The target is an Immunity protein 63 domain-containing protein from Clostridia.

Target sequence: MKQYEYIHPIDEMERITRKDFCEKFDEILDRVSEENIGFVITDSESNDVVLCPAHWLTFPLDNDFGCIINSAVRYAIGRHTYMPSVACDFVRKYINILDERTVEVMIEDIDKELKLGIAQEELWVGLRNELIDRKKHMKKWEASQSE

Starting binder sequence: SSFFKEDPYGNIILEPSLSEKKKQFKELLQDFRDFLNDPDLSSEEVEVLKSFIKKTEKSLEKFDKNFFDTSLVPKFVERPNGIIPDAIVFRLN

Computed backbone of the complex, before any changes:
């Protein structure tokens, strides 16, 4: 997915009156969603509001969530010398949040541990297969977005 | 649409993404705390996990402060037949 521009200076946004927004409600909402733009809705009472795509507000929180999870997997949970069932369950639960680099690191670490003849091999092979599927999904998704 | 207010001025109809995101952070925090119960963790691993707990708690503080501080009260704008909000409205201050 190409990254949306998430922060637009309010002074660069198109301004519309409250009356115009009410009259063109669906059209303006279509533009907000389809063009990824915001509007300043003006009112004679000096109570201007911003109308914007919902993801503009949630993206910083999504970034924090992803950063914490990917870092925890890379530097703590995924580097545990054993992959106890709790660690594997954590990775599975959040697997769709993992970026390509984290997935690659996990696969490499699992391959190293498998060569050493670790206990619970079936658990690690299962997780490895899920990580490979995740990597294929990301490549497929990226290809669909390049059009 | 019986599920949503049809007021085009952005009165609160549904706040699923904000409430859901806060819930997700709370669940992540619990997942880290549950992982700390692993008796096989080294003291180094415990300290690293504690740092991720702190980061998660700090993100929860931003979330609450950013959305409930003073003049920024986001309102979701939903279409009569829309299931997921496409846009939000908030005051400029």

All structures and outcomes here are predictions, and none has been checked by experiment.

The first variant, D7→N/D40→G/K55→Q, is predicted to be tolerated, faring about as well as the starting binder. Glutamine 55 lies against target I68 just as lysine did, so that contact appears not to need a charge. Binder position 7 stays off the interface, and G40 only grazes target Y82. The starting binder remains the template, the best design so far, on which new edits are made.

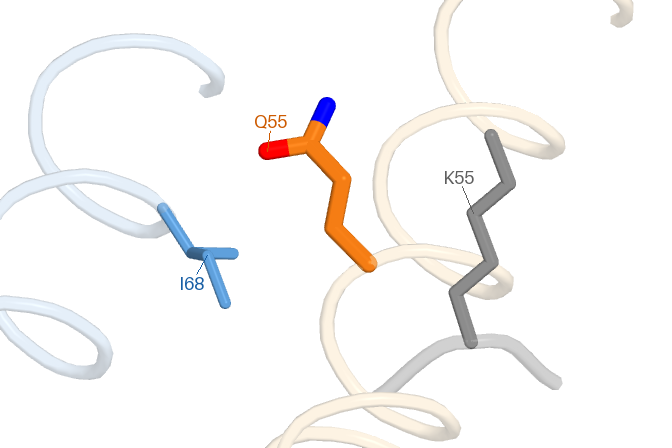
K55→Q beside target I68, with the old binder laid onto the new pose, the old side chain in gray, the new one in orange and the target residue in blue. The close-ups each come from a single predicted structure, whose polar contacts are dashed; a bond that most other predictions lack is treated as absent in the text.

F25→L/E78→R is computed to be unfavorable. In the template, F25 on the binder's first helix rests on target L61, D64 and F65, whereas loop residue E78 hardly reaches the target. The variant cannot be placed reliably. Losing the broad aromatic face is a plausible cause, although the charge reversal may contribute.

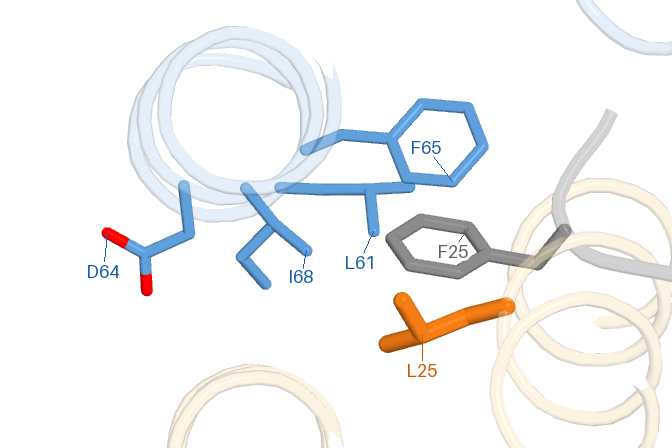
F25→L among target L61, D64, F65 and I68.

K21→E/R79→Y/A87→L is predicted to be damaging. Binder K21 and R79 form salt bridges with target D62 and D30, respectively, and A87 sits loosely near target L29, V32 and L51. The edits remove both positive charges and put an acid where it could repel D62. With no dependable model of the complex, the leucine's effect cannot be separated from these losses.

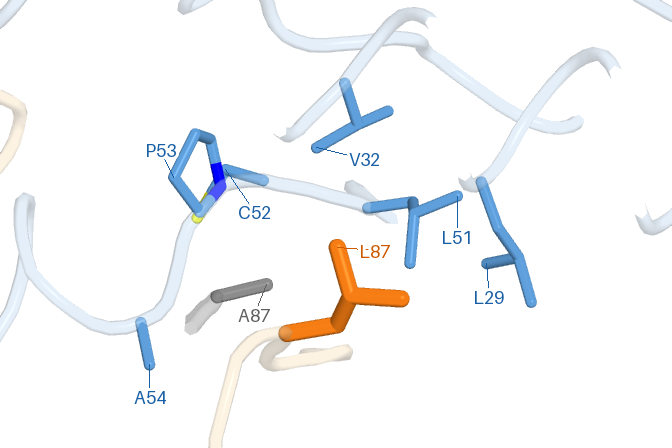
A87→L near target L29, V32 and L51 through A54.

The variant K21→L/F63→Y is computed to be unfavorable. Leucine cannot keep the salt bridge to target D62, and tyrosine adds a hydroxyl to a ring that lies against the nonpolar target L61. Either change might explain why no clear binding mode emerges.

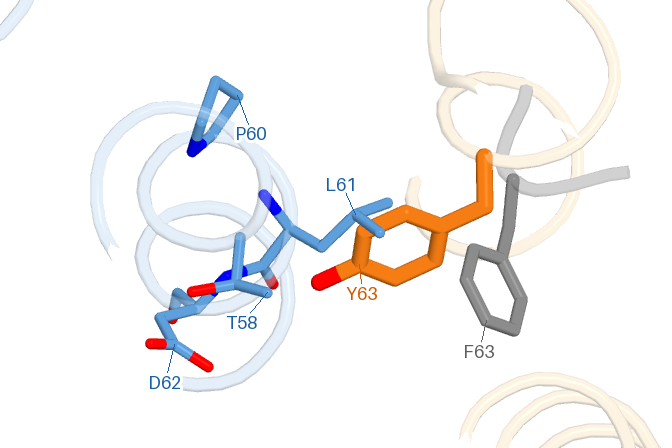
F63→Y, laid onto the template's pose, with target T58, P60, L61 and D62.

E45→D/A87→V/I88→V is predicted to be advantageous and becomes the template. Positions 87 and 88 belong to the binder's third strand, which pairs with a target strand. Where alanine merely brushed the surface, V87 nestles against target L29, V32 and L51. V88 preserves isoleucine's backbone hydrogen bond to target C52 and its contacts with C52, A54 and L57. On the binder's second helix, D45 newly meets target H80 and T81. Valine suits a strand, and better filling at position 87 is an attractive explanation, but no edit is tested alone.

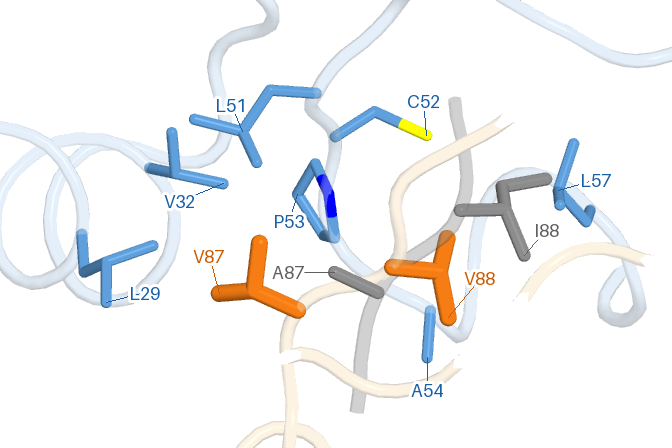
A87→V/I88→V with target L29, V32, L51, C52, A54 and L57.

F32→E/F90→W is predicted to be severely damaging, and its placement on the target is uncertain. The template's F32, on the first helix, occupies a hydrophobic patch formed by target I68, A72 and F90, where burying a carboxylate should be costly. The binder's own F90 lies on target V50 and L57, and tryptophan might crowd the paired strands there.

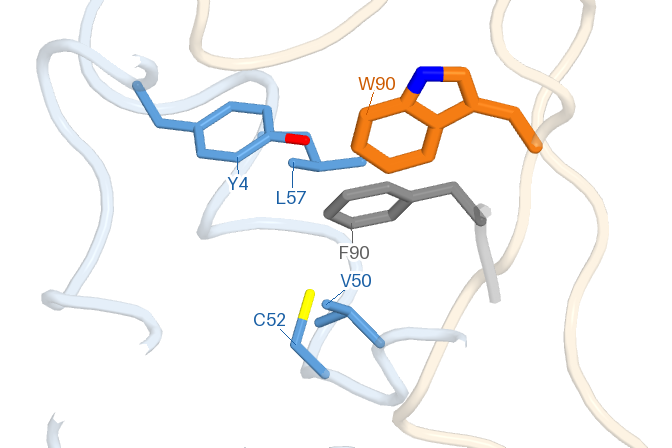
Binder F90→W, laid onto the template's pose, with target Y4, V50, C52 and L57.

E27→P/F76→P is computed to be strongly unfavorable. The original contacts are modest: binder E27 skims target K93 and Y94, and loop residue F76 leans on target A54. The lack of any convincing complex may instead reflect the backbone, since proline has no amide hydrogen and tends to break a helix such as the one carrying position 27.

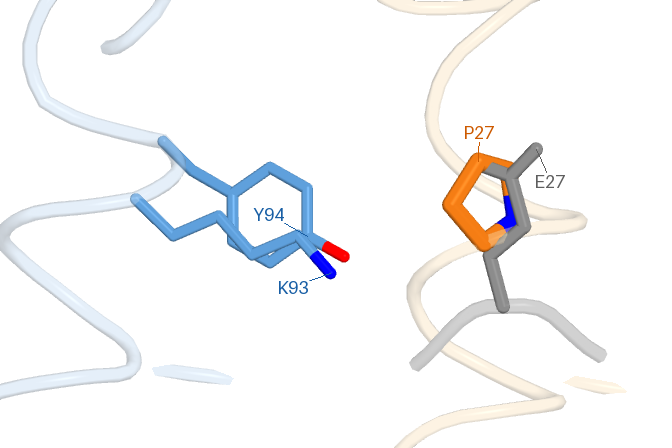
E27→P next to target K93 and Y94.

D34→E/R91→F is predicted to be damaging. Neither acid at binder position 34 engages the target, while F91 settles on target V49, which arginine scarcely reached. Elsewhere, binder V89 gains target L51, but binder V48 and F68 lose target A76 and L61, respectively. This mixed exchange does not clearly explain the result.

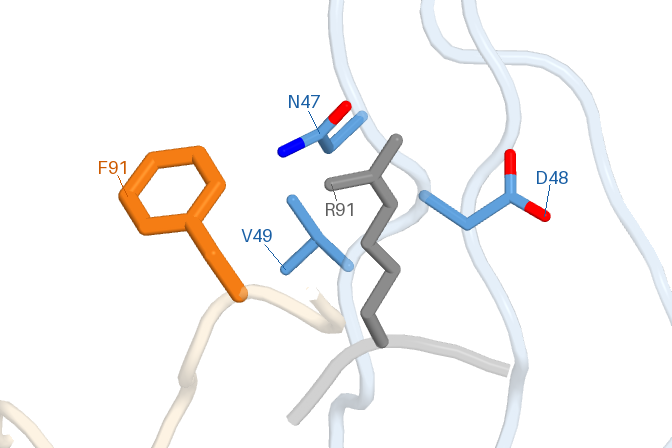
R91→F with target N47, D48 and V49, the old binder laid onto the new pose.

The pair F32→Y/R79→M is computed to be highly unfavorable, leaving no trustworthy bound structure. Tyrosine keeps the ring at binder position 32 but brings a hydroxyl to the nonpolar patch around target I68 and A72. Methionine could still cover target L29, as R79 does, but cannot form its salt bridge with target D30. Both changes may matter.

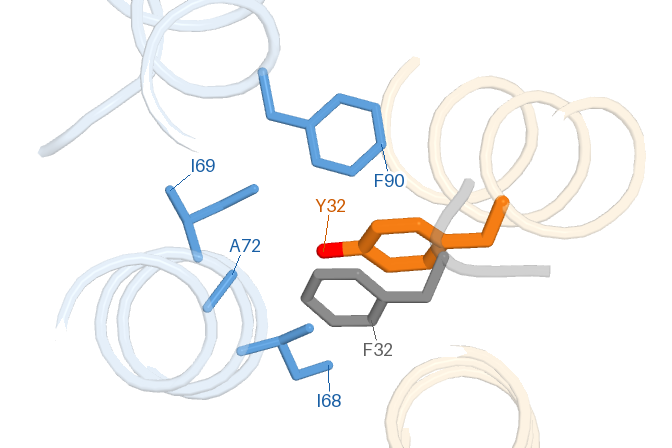
F32→Y among target I68, I69, A72 and F90.

F3→S/K21→S/D86→F is predicted to be damaging. The serines give up the contacts of binder F3 with target A54 and H55 and the salt bridge from K21 to target D62. F86 finds target L29 and L51, but loses aspartate's hydrogen bond to target S33 and the backbone bond to A54, and the binder shifts. The new hydrophobic contact seems a poor trade for these interactions.

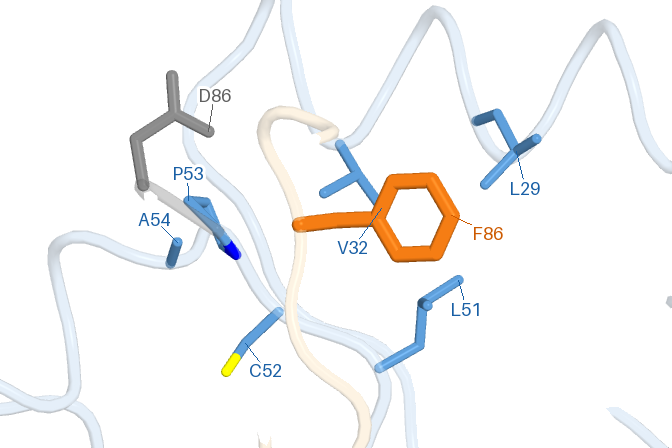
D86→F with target L29, V32 and L51 through A54, the old binder laid onto the new pose.

F32→N/S59→A is computed to be unfavorable. The small, polar N32 keeps only a glancing contact with target F90, and A59, on the second helix, cannot make serine's hydrogen bond to target D64. The binder moves, gaining a salt bridge from its E15 to target R134 but losing the one to target D62. Every replacement tried at position 32 adds polarity and accompanies a decline, which suggests a need for a nonpolar residue, though each comes with a second edit.

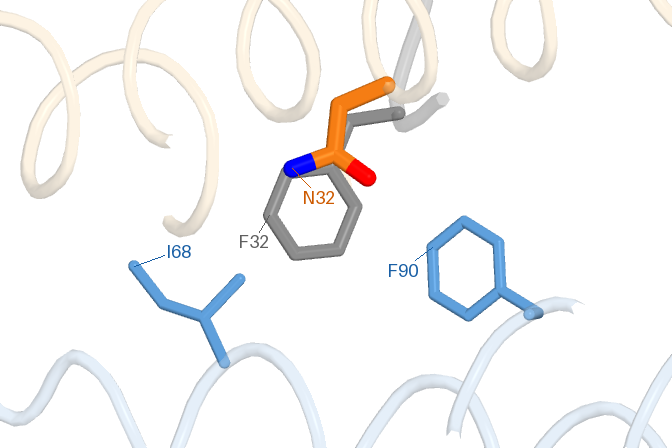
F32→N beside target I68 and F90, the old binder laid onto the new pose.

L28→E/D31→E is predicted to be very damaging. In the template, L28 is surrounded by target F65, I68, I69, F90 and Y94, an unwelcoming setting for a charge. One helical turn away, binder D31 forms a salt bridge with target K93 and a hydrogen bond with Y94, whose geometry a longer acid could upset. These inferences rest on the old contacts, as the variant has no well-defined pose.

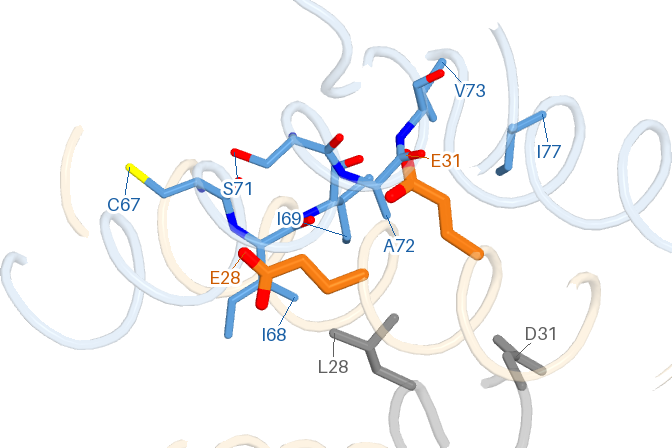
L28→E/D31→E, laid onto the template's pose, with target residues including I68, I69, S71 and A72.

K5→I/D31→W is computed to be unfavorable. Tryptophan lies against target V86 and abandons aspartate's polar links to target K93 and Y94. In the altered pose, binder I5 reaches target I97, but binder L28 slips away from target I69 and Y94. The short acid may therefore help hold the first helix in register.

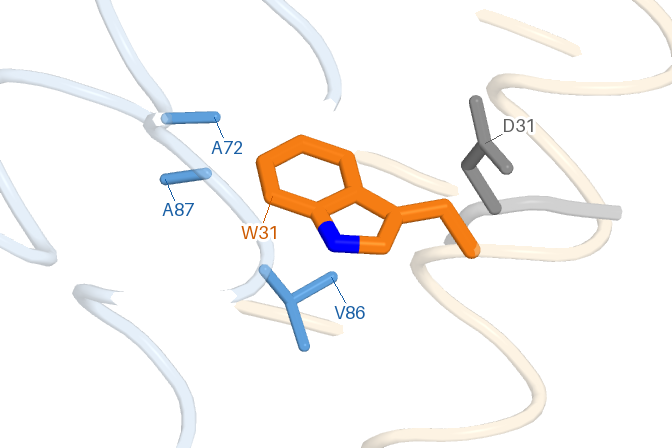
D31→W with target A72, V86 and A87, the old binder laid onto the new pose.

K21→R/Q24→H is predicted to be strongly advantageous, and both edits pass into the template. Unlike glutamate, leucine or serine, arginine retains the positive charge at position 21, keeping the salt bridge to target D62 and the contact with T58. H24 stays on target F65 and also reaches I97. The binder resettles, adding hydrogen bonds from its L28 backbone to target Y94 and from its D38 to target Y82, while its F32 leaves target A72. The gain may arise from this wider adjustment and cannot be assigned to either edit.

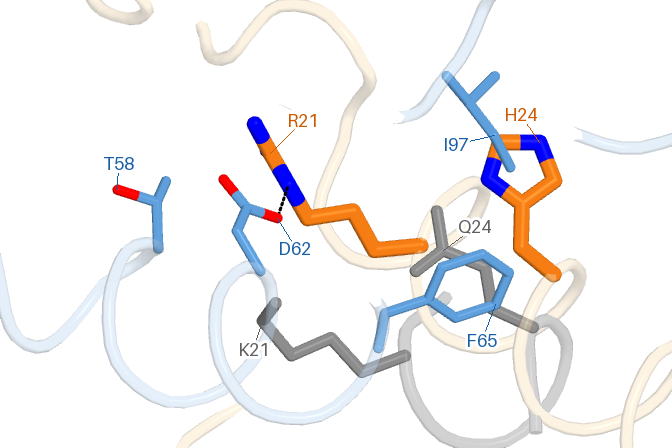
K21→R/Q24→H with target T58, D62, F65 and I97.

D45→E/L92→M is computed to be favorable and is adopted as the template. The restored glutamate lies along target Y75 and M83, giving up aspartate's hydrogen bonding to Y75, while neighboring binder E44 gains a bond to that tyrosine. M92 keeps the backbone bond to target D48 and the contact with V50, and extends to I10, which the preceding template's leucine misses. Binder R91 also gains a hydrogen bond to the backbone of target N47. Longer, more flexible side chains may fit better at either site.

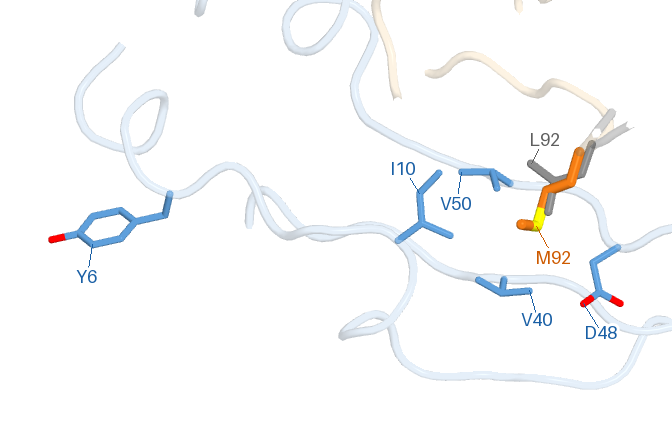
L92→M among target Y6, I10, V40, D48 and V50.

L14→I/E45→D is predicted to be damaging, so the template is unchanged. On the binder's second strand, residue 14 trades target T58 for L57. D45 recovers its hydrogen bonding to target Y75, but the bonds from binder E44 to Y75 and from binder R91 to target N47 disappear. This hints that glutamate suits the present pose, although aspartate was part of an earlier gain and the isoleucine could be responsible.

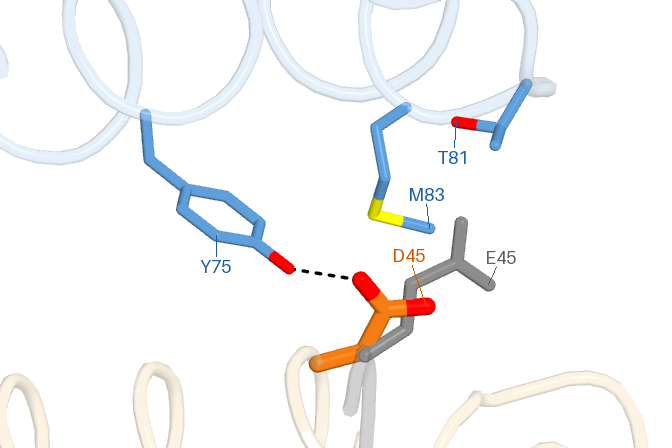
E45→D beside target Y75, T81 and M83.

The best design overall carries K21→R/Q24→H/A87→V/I88→V/L92→M. It is computed to be far more favorable than the start, with a confidently modelled interface.

Final binder sequence: SSFFKEDPYGNIILEPSLSERKKHFKELLQDFRDFLNDPDLSSEEVEVLKSFIKKTEKSLEKFDKNFFDTSLVPKFVERPNGIIPDVVVFRMN

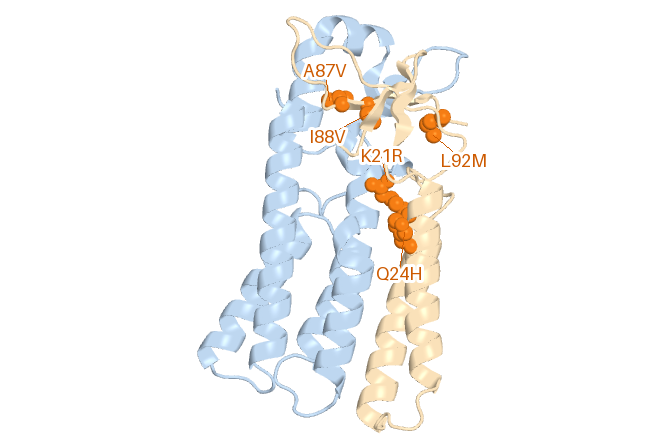
The final complex, with the target in pale blue, the binder in pale orange and the side chains that differ from the start as orange spheres.

The predictions favor a binder that presents a nonpolar helical face to target L61, F65, I68, I69 and F90. Binder F25, L28 and F32 supply that face, with H24 extending it toward target I97. Around it, the preferred designs keep specific polar partners: a positive residue at binder position 21 for target D62, aspartate at 31 for target K93 and Y94, serine at 59 for target D64, arginine at 79 for target D30, and aspartate at 86 for target S33. On the second helix, the best design sets glutamates 44 and 45 against target Y75.

They also favor backbone pairing along target D48 to A54, with compact valines at binder positions 87 and 88, phenylalanine at 90 and a flexible hydrophobic residue at 92. The changes to avoid appear to be added polarity at 28 or 32, loss of the positive charges at 21 and 79, proline in the interface helix, and bulky aromatics in place of hydrogen-bonding aspartates. Because every variant combines edits, these preferences for individual positions remain inferences.